# Designing a minibinder against a DUF3237 domain-containing protein

The target is a DUF3237 domain-containing protein from Pseudomonadota: MAQDPGMRGEKIYECDLALTGVTDYGVSMDDILAGKQAVPLQGARFDLHIDGPCQGRLSGRQHGVDYLRMRADGRIDLDLHVIVDTDDGHRIALSGDGQAALRNGEPVVDIFANIRLTTASKEYAWVNQLQIWSVGAGDLATRRIRVTAYMQ

The starting binder is: NEIDPAKMENAQIYELALEAVRKYNEGSDSEELKRLRKILIEALRKKPKSYFRFIMYVMAKKNKDFAAEFEREYSN

Predicted structure:
Amino acid sequence: MAQDPGMRGEKIYECDLALTGVTDYGVSMDDILAGKQAVPLQGARFDLHIDGPCQGRLSGRQHGVDYLRMRADGRIDLDLHVIVDTDDGHRIALSGDGQAALRNGEPVVDIFANIRLTTASKEYAWVNQLQIWSVGAGDLATRRIRVTAYMQ
Amino acid sequence: NEIDPAKMENAQIYELALEAVRKYNEGSDSEELKRLRKILIEALRKKPKSYFRFIMYVMAKKNKDFAAEFEREYSN
């Protein structure tokens, strides 16, 4: 494994996404966030619908779903399936996986995700070869998710 | 017998907030509602602002007018 002391990579984009909907599968997200209910042994599943702008080397709008899983020990696994509609009319498939950490006593998560971009667009062919990581935070009180993506 | 707002845990605040908005929706005793709102306001002032905003969001989903009135009282 390579050491990563200050390997920042180039910023590709910043996103400001709205959490536009939550589908649960029998366990209320609000109840878990408030501490009313523990995550069950089988885990808790949510579909988080997200939508918002991104700006940078890749500018446009992202919309899709995080098929999120909370584990019984409270760890959060991310499973992102997102469409990027670029400002100049191209589509890029975004898939991601990663982790989120719930801040103690606050309905705020810290986000750490690996991102893969795919497109047949010649204008954006450069994205197909990137190793990307994304970091940021989700504030469930304001329903806003802010992340920054870096290419290695 | 009195609830001590300084000692309320997050889940207790959440449950009380849901009870308060439910009583408002049912048209329940205004004196009991005033008492519950006082307790909630005092408790929430001791929590992170992010948690106050979360409780506001939860209550507004049940009744936007109640949440707006609550926020005005909180700001006083």

Every structure and outcome here is a computational prediction, and none comes from an assay.

## Polar contacts of binder helices 1 and 3

The first candidate makes two replacements in helix 3, S50K and Y57N. Binder S50 hydrogen-bonds to target E106, and Y57 both hydrogen-bonds to and rests against target R143. With this pair, predicted binding comes out far weaker than for the starting design, which remains the incumbent. No reliable bound arrangement emerges. Losing two polar contacts together may be the cause, but their effects cannot be separated.

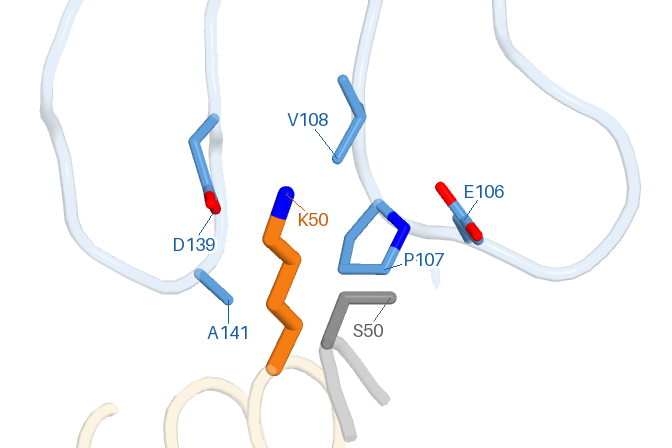
S50K near target E106, P107 and D139, with the old side chain gray, the new one orange and target residues blue. Each close-up shows one of several predicted models, with close polar atoms joined by dashes; the text counts only contacts that most of the models share.

Next come E15Q in helix 1 and R53Q and K61G in helix 3. The old residues form salt bridges with target K36, D139 and D30, respectively. Swap in all three and the predicted result is a much weaker binder, with no dependable placement on the target. Each replacement removes a charge partner, so the design plausibly loses too much electrostatic attraction.

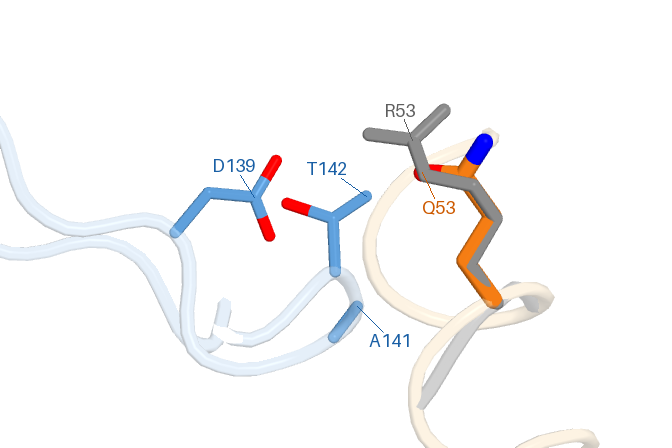
R53Q, overlaid on the earlier pose, with target D139, A141 and T142.

Another candidate combines Y51F, F52A and K61R in helix 3. Binder Y51 grazes target A34, G105 and P107, F52 has no lasting contact, and K61 pairs with target D30. The predicted binding verdict is favorable, and this becomes the incumbent.

F51 and A52 stay as peripheral as their predecessors. R61 keeps the salt bridge and also lies against target R143, while binder Y57 moves from R143 to target A141 and T142. Arginines can stack their flat guanidinium groups despite sharing a charge, which may help here, though no replacement can take sole credit.

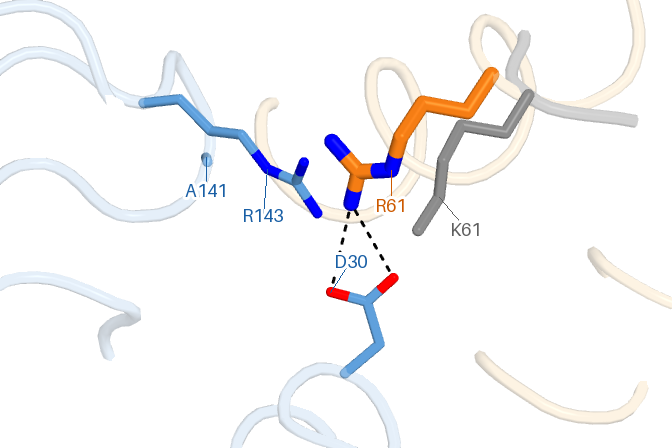
K61R with target D30, A141 and R143.

Y57N now appears with K64E and S75K. Binder Y57 rests on target A141 and T142, while the other two sit in helix 4 without steady target contacts. In this binder, the trio boosts predicted binding, and all three are carried forward.

N57 hydrogen-bonds to the backbone of target A141, whereas E64 and K75 still make no steady contact. The new bond is a plausible contributor, although indirect effects from helix 4 remain possible. Y57N was also in the first candidate, so its value may depend on its neighbors.

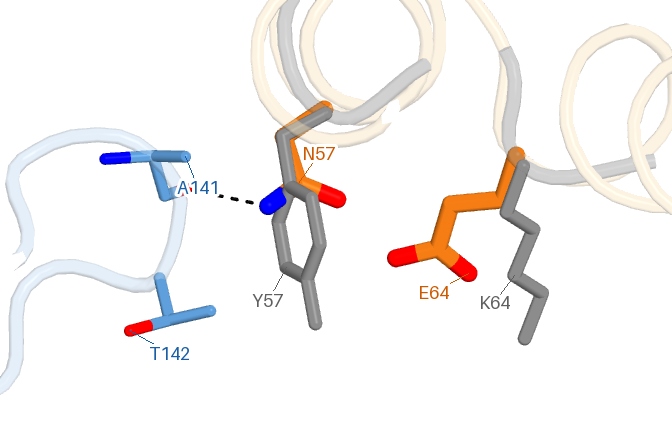
Y57N and K64E, with target A141 and T142.

## The start of helix 3 and its neighbors

The following replacements are E15D and F51I. Binder E15 forms a salt bridge with target K36, and F51 brushes target A34, G105 and P107. Placed in the incumbent, they leave predicted binding about where it was, and neither is kept. D15 preserves the bridge and I51 stays marginal, which probably explains the tolerance. The hydrogen bond from binder S50 to target E106 disappears without an evident net cost.

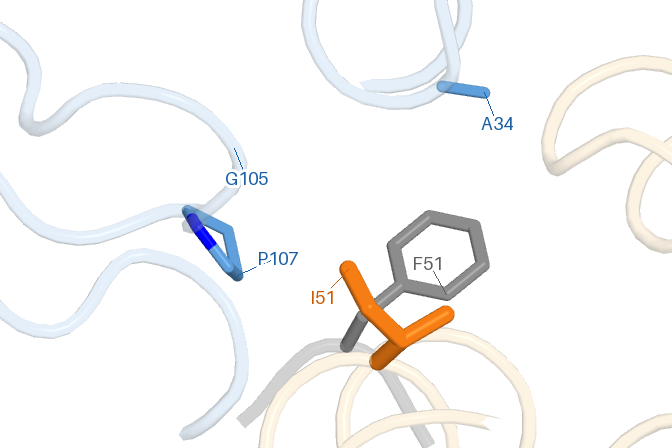
F51I with target A34, G105 and P107.

S50K is then tried alone, on a serine that hydrogen-bonds to target E106 and touches P107. With S50K, predicted binding comes out about equal to the incumbent's, so the serine stays. The longer lysine lies along target P107 and V108 and forms a salt bridge with D139, but gives up the E106 bond. These gains and losses may cancel.

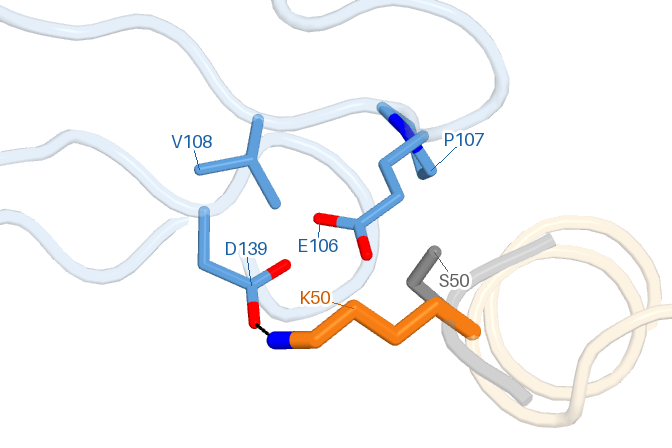
S50K with target E106, P107, V108 and D139.

The next candidate pairs S50K with R53L. Binder S50 has the same contacts as before, and R53 by now leans on target A141 and T142. Swap in both and the design ends up a stronger predicted binder, becoming the incumbent.

K50 again bridges to target D139 and contacts P107 and V108, now adding A141. L53 takes over the arginine's packing. Since S50K alone was neutral, R53L makes the difference when K50 is present. Leucine probably suits the small nonpolar surface of A141, and it removes a positive charge one helical turn from the lysine.

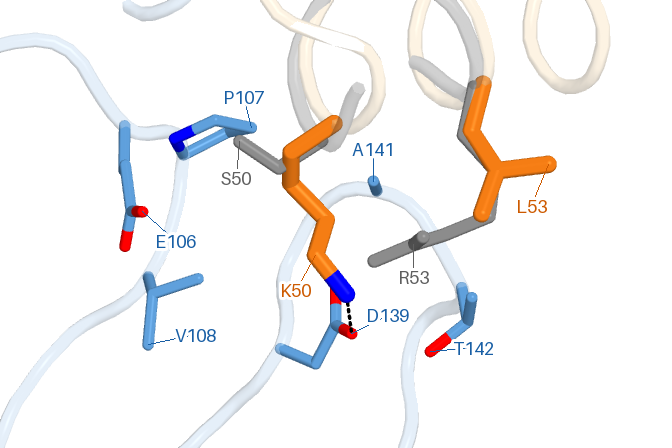
S50K and R53L with target P107, V108, D139, A141 and T142.

## The surface around target D30 and K36

R61V replaces the binder arginine that pairs with target D30 and lies against R143. Looking at R61V, the predicted verdict is strongly unfavorable, and the arginine stays. Valine makes no steady contact with the target. It is short and uncharged, so the likely cost is the loss of both the salt bridge and the packing.

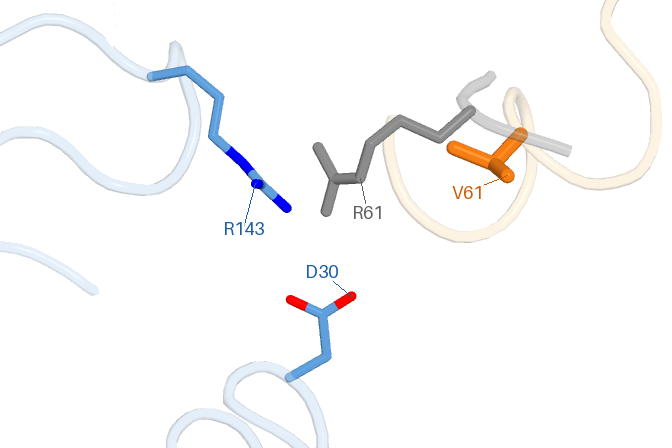
R61V with target D30 and R143.

Y14W, E15Q and P48Y are tested together. In helix 1, binder Y14 nestles against target D30, D31, A34 and K36 and hydrogen-bonds to D31, while E15 pairs with K36. P48, in a binder loop, only skims target G105. This set sharply reduces predicted binding and yields no credible docked structure. Tryptophan lacks the tyrosine hydroxyl and glutamine lacks the charge, but the loss of a loop-stiffening proline could also matter.

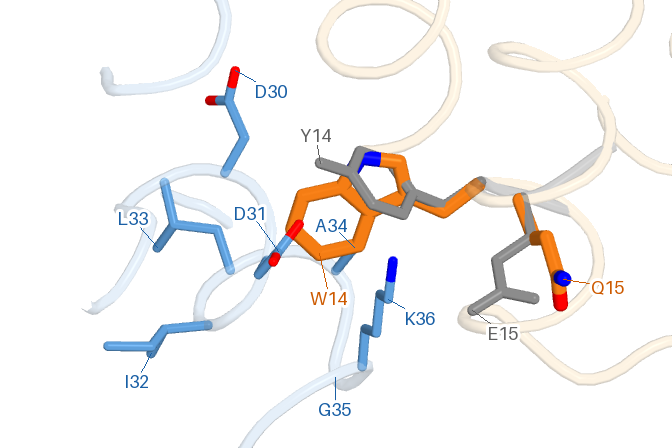
Y14W and E15Q, overlaid on the earlier pose, with target residues D30 through K36.

Another set is Y14E, E15R and K50R. Binder Y14 and E15 hold the patch just described, and K50 pairs with target D139. Placed in the incumbent, these replacements shift predicted binding very unfavorably, leaving the binder's position uncertain. In the earlier arrangement, E14 would face the acidic target D30 and D31, and R15 would face target K36. Repulsion is a reasonable guess, and the milder K50R cannot be judged separately.

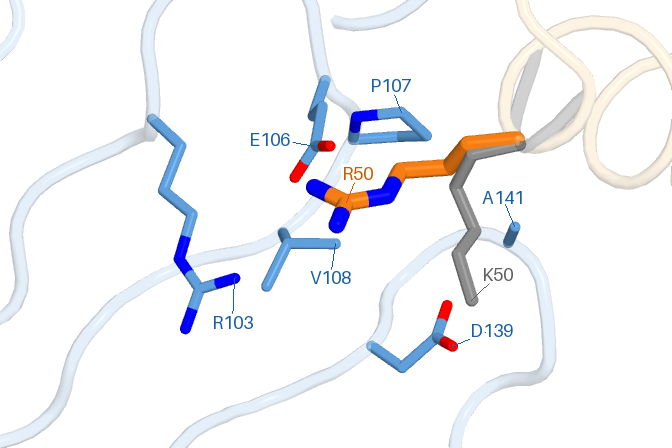
K50R, overlaid on the earlier pose, with target R103, E106, P107, V108 and D139.

## The contact face of helix 3 and its support from helix 1

N57G removes the binder side chain that hydrogen-bonds to the backbone of target A141. With N57G, predicted binding comes out far weaker than for the incumbent. Glycine has no lasting target contact, the binder shifts position, and its K50 and L53 lose some packing. The asparagine may hold the helix in register, although glycine could also destabilize the helix itself.

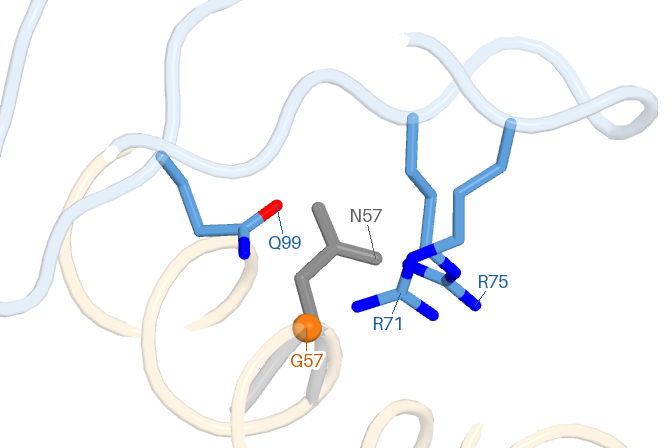
N57G, with the old binder overlaid on the new pose, and target R71, R75 and Q99.

K50V, L53Q and N57W alter three successive turns of helix 3. Binder K50 bridges to target D139, L53 covers target A141 and T142, and N57 bonds to the A141 backbone. Swap these in and the prediction is a much weaker binder with no trustworthy placement. The lost charge, the polar group at a packing site and the bulky ring at position 57 could each contribute.

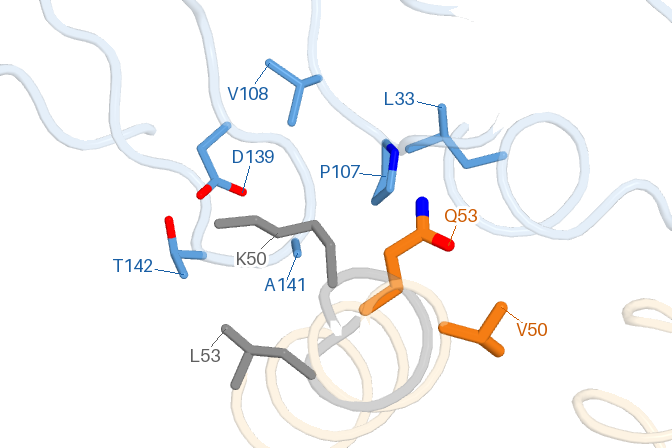
K50V and L53Q, overlaid on the earlier pose, with target P107, V108, D139, A141 and T142.

The next pair is F51L and R61K. Binder F51 lightly touches target P107, and R61 engages target D30 and R143. The predicted verdict is strongly unfavorable, and no convincing complex forms.

Both replacements look conservative, and the starting design docked with K61, so the earlier contacts do not readily explain this. The remodeled interface may rely on arginine's shape as well as its charge, but F51L could share the blame.

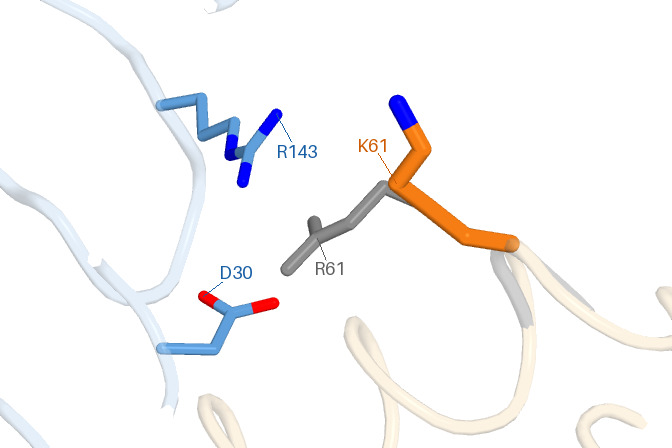
R61K, overlaid on the earlier pose, with target D30 and R143.

Y14R, E15Q and K50M follow. They replace the binder's ring against target D30, D31, A34 and K36, and its charge partners for target K36 and D139. In this binder, they greatly reduce predicted binding, and the docking becomes unreliable. Arginine might seem a match for the two aspartates, but any such benefit apparently cannot offset losing the ring and two salt bridges.

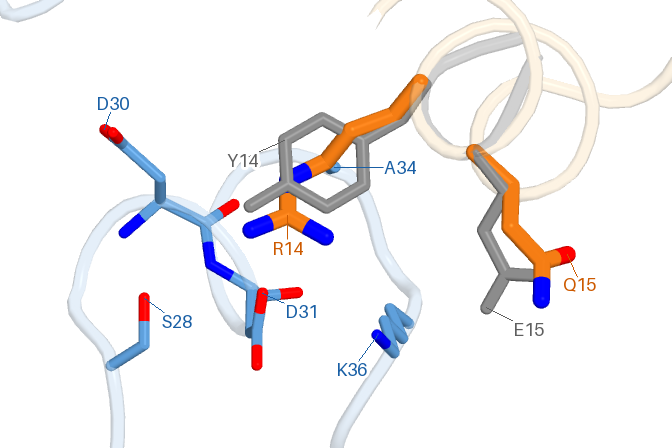
Y14R and E15Q, overlaid on the earlier pose, with target S28, D30, D31, A34 and K36.

## The nonpolar patch around target A34

F54V changes a helix 3 residue that presses against target D30, L33, A34 and A141. Placed in the incumbent, it shifts predicted binding very unfavorably, with no well-defined bound position. This single replacement shows that being hydrophobic is not enough here. Valine is probably too small to span both stretches of the target, and its branched shape is also less suited to a helix.

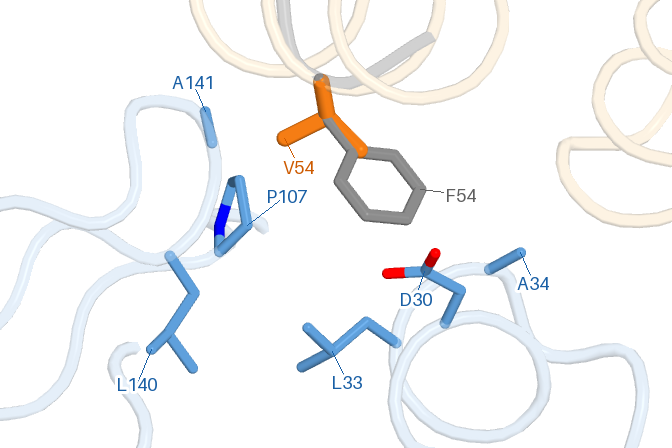
F54V, overlaid on the earlier pose, with target D30, L33, A34 and A141.

F54V is also tried with R61A, which replaces the binder arginine contacting target D30 and R143. With both, predicted binding again comes out far weaker than for the incumbent, and the placement is unresolved. Alanine cannot form the salt bridge, but F54V alone is already so damaging that little can be learned about R61A.

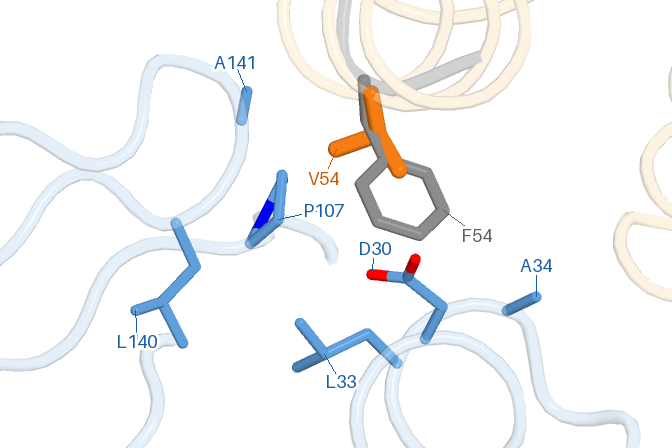
F54V from the pair with R61A, overlaid on the earlier pose, with target L33, A34, P107 and A141.

F51W enlarges a binder side chain that only just reaches target P107. Swap it in and the design ends up a stronger predicted binder, becoming the incumbent. W51 settles against both target A34 and P107. Its larger ring probably covers nonpolar surface that tyrosine, phenylalanine and isoleucine only skim.

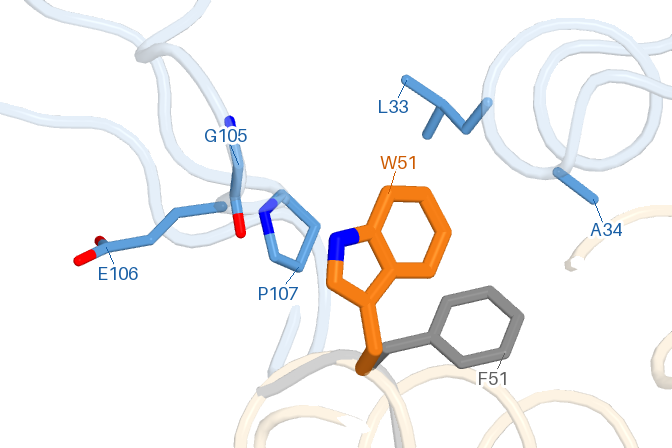
F51W with target L33, A34, G105, E106 and P107.

## The whole interface

The best design overall is the F51W candidate, which is predicted to bind far better than the start and has a confidently modeled interface. It carries S50K, Y51W, F52A, R53L, Y57N, K61R, K64E and S75K.

Its sequence is: NEIDPAKMENAQIYELALEAVRKYNEGSDSEELKRLRKILIEALRKKPKKWALFIMNVMARKNEDFAAEFEREYKN

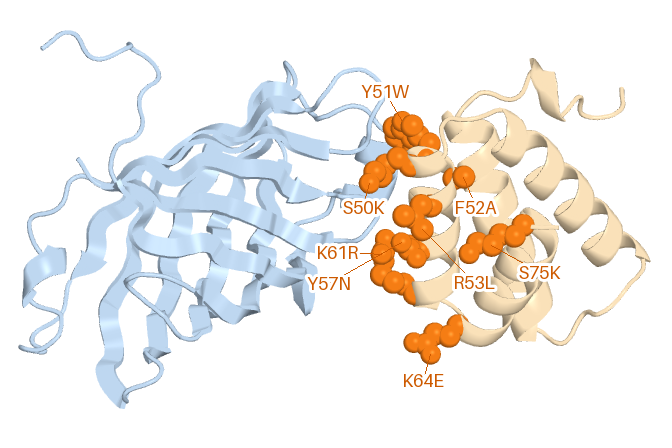
The final complex, with the target pale blue, the binder pale orange and side chains that differ from the start shown as orange spheres.

The predictions favor a binder that presents large aromatic rings on helix 3: F54 across target D30, L33, A34 and A141, and W51 over target A34 and P107. Beside them, they favor nonpolar L53 against target A141, combined with K50 reaching target D139. Farther along, binder N57 supplies a hydrogen bond to the A141 backbone, and R61 pairs with target D30 while lying against R143.

On helix 1, the binder's A11 backbone bonds to that of target A34, Y14 packs against the target and bonds to D31, and an acidic residue at 15 meets target K36. Aspartate appears tolerable there. Evidence for keeping Y14 and the acid is less direct, because they were only changed alongside other residues.

The clearest things to avoid, according to the predictions, are shrinking F54, stripping the side chain from N57 and replacing R61 with a short nonpolar residue. Removing several polar contacts at once is also disfavored.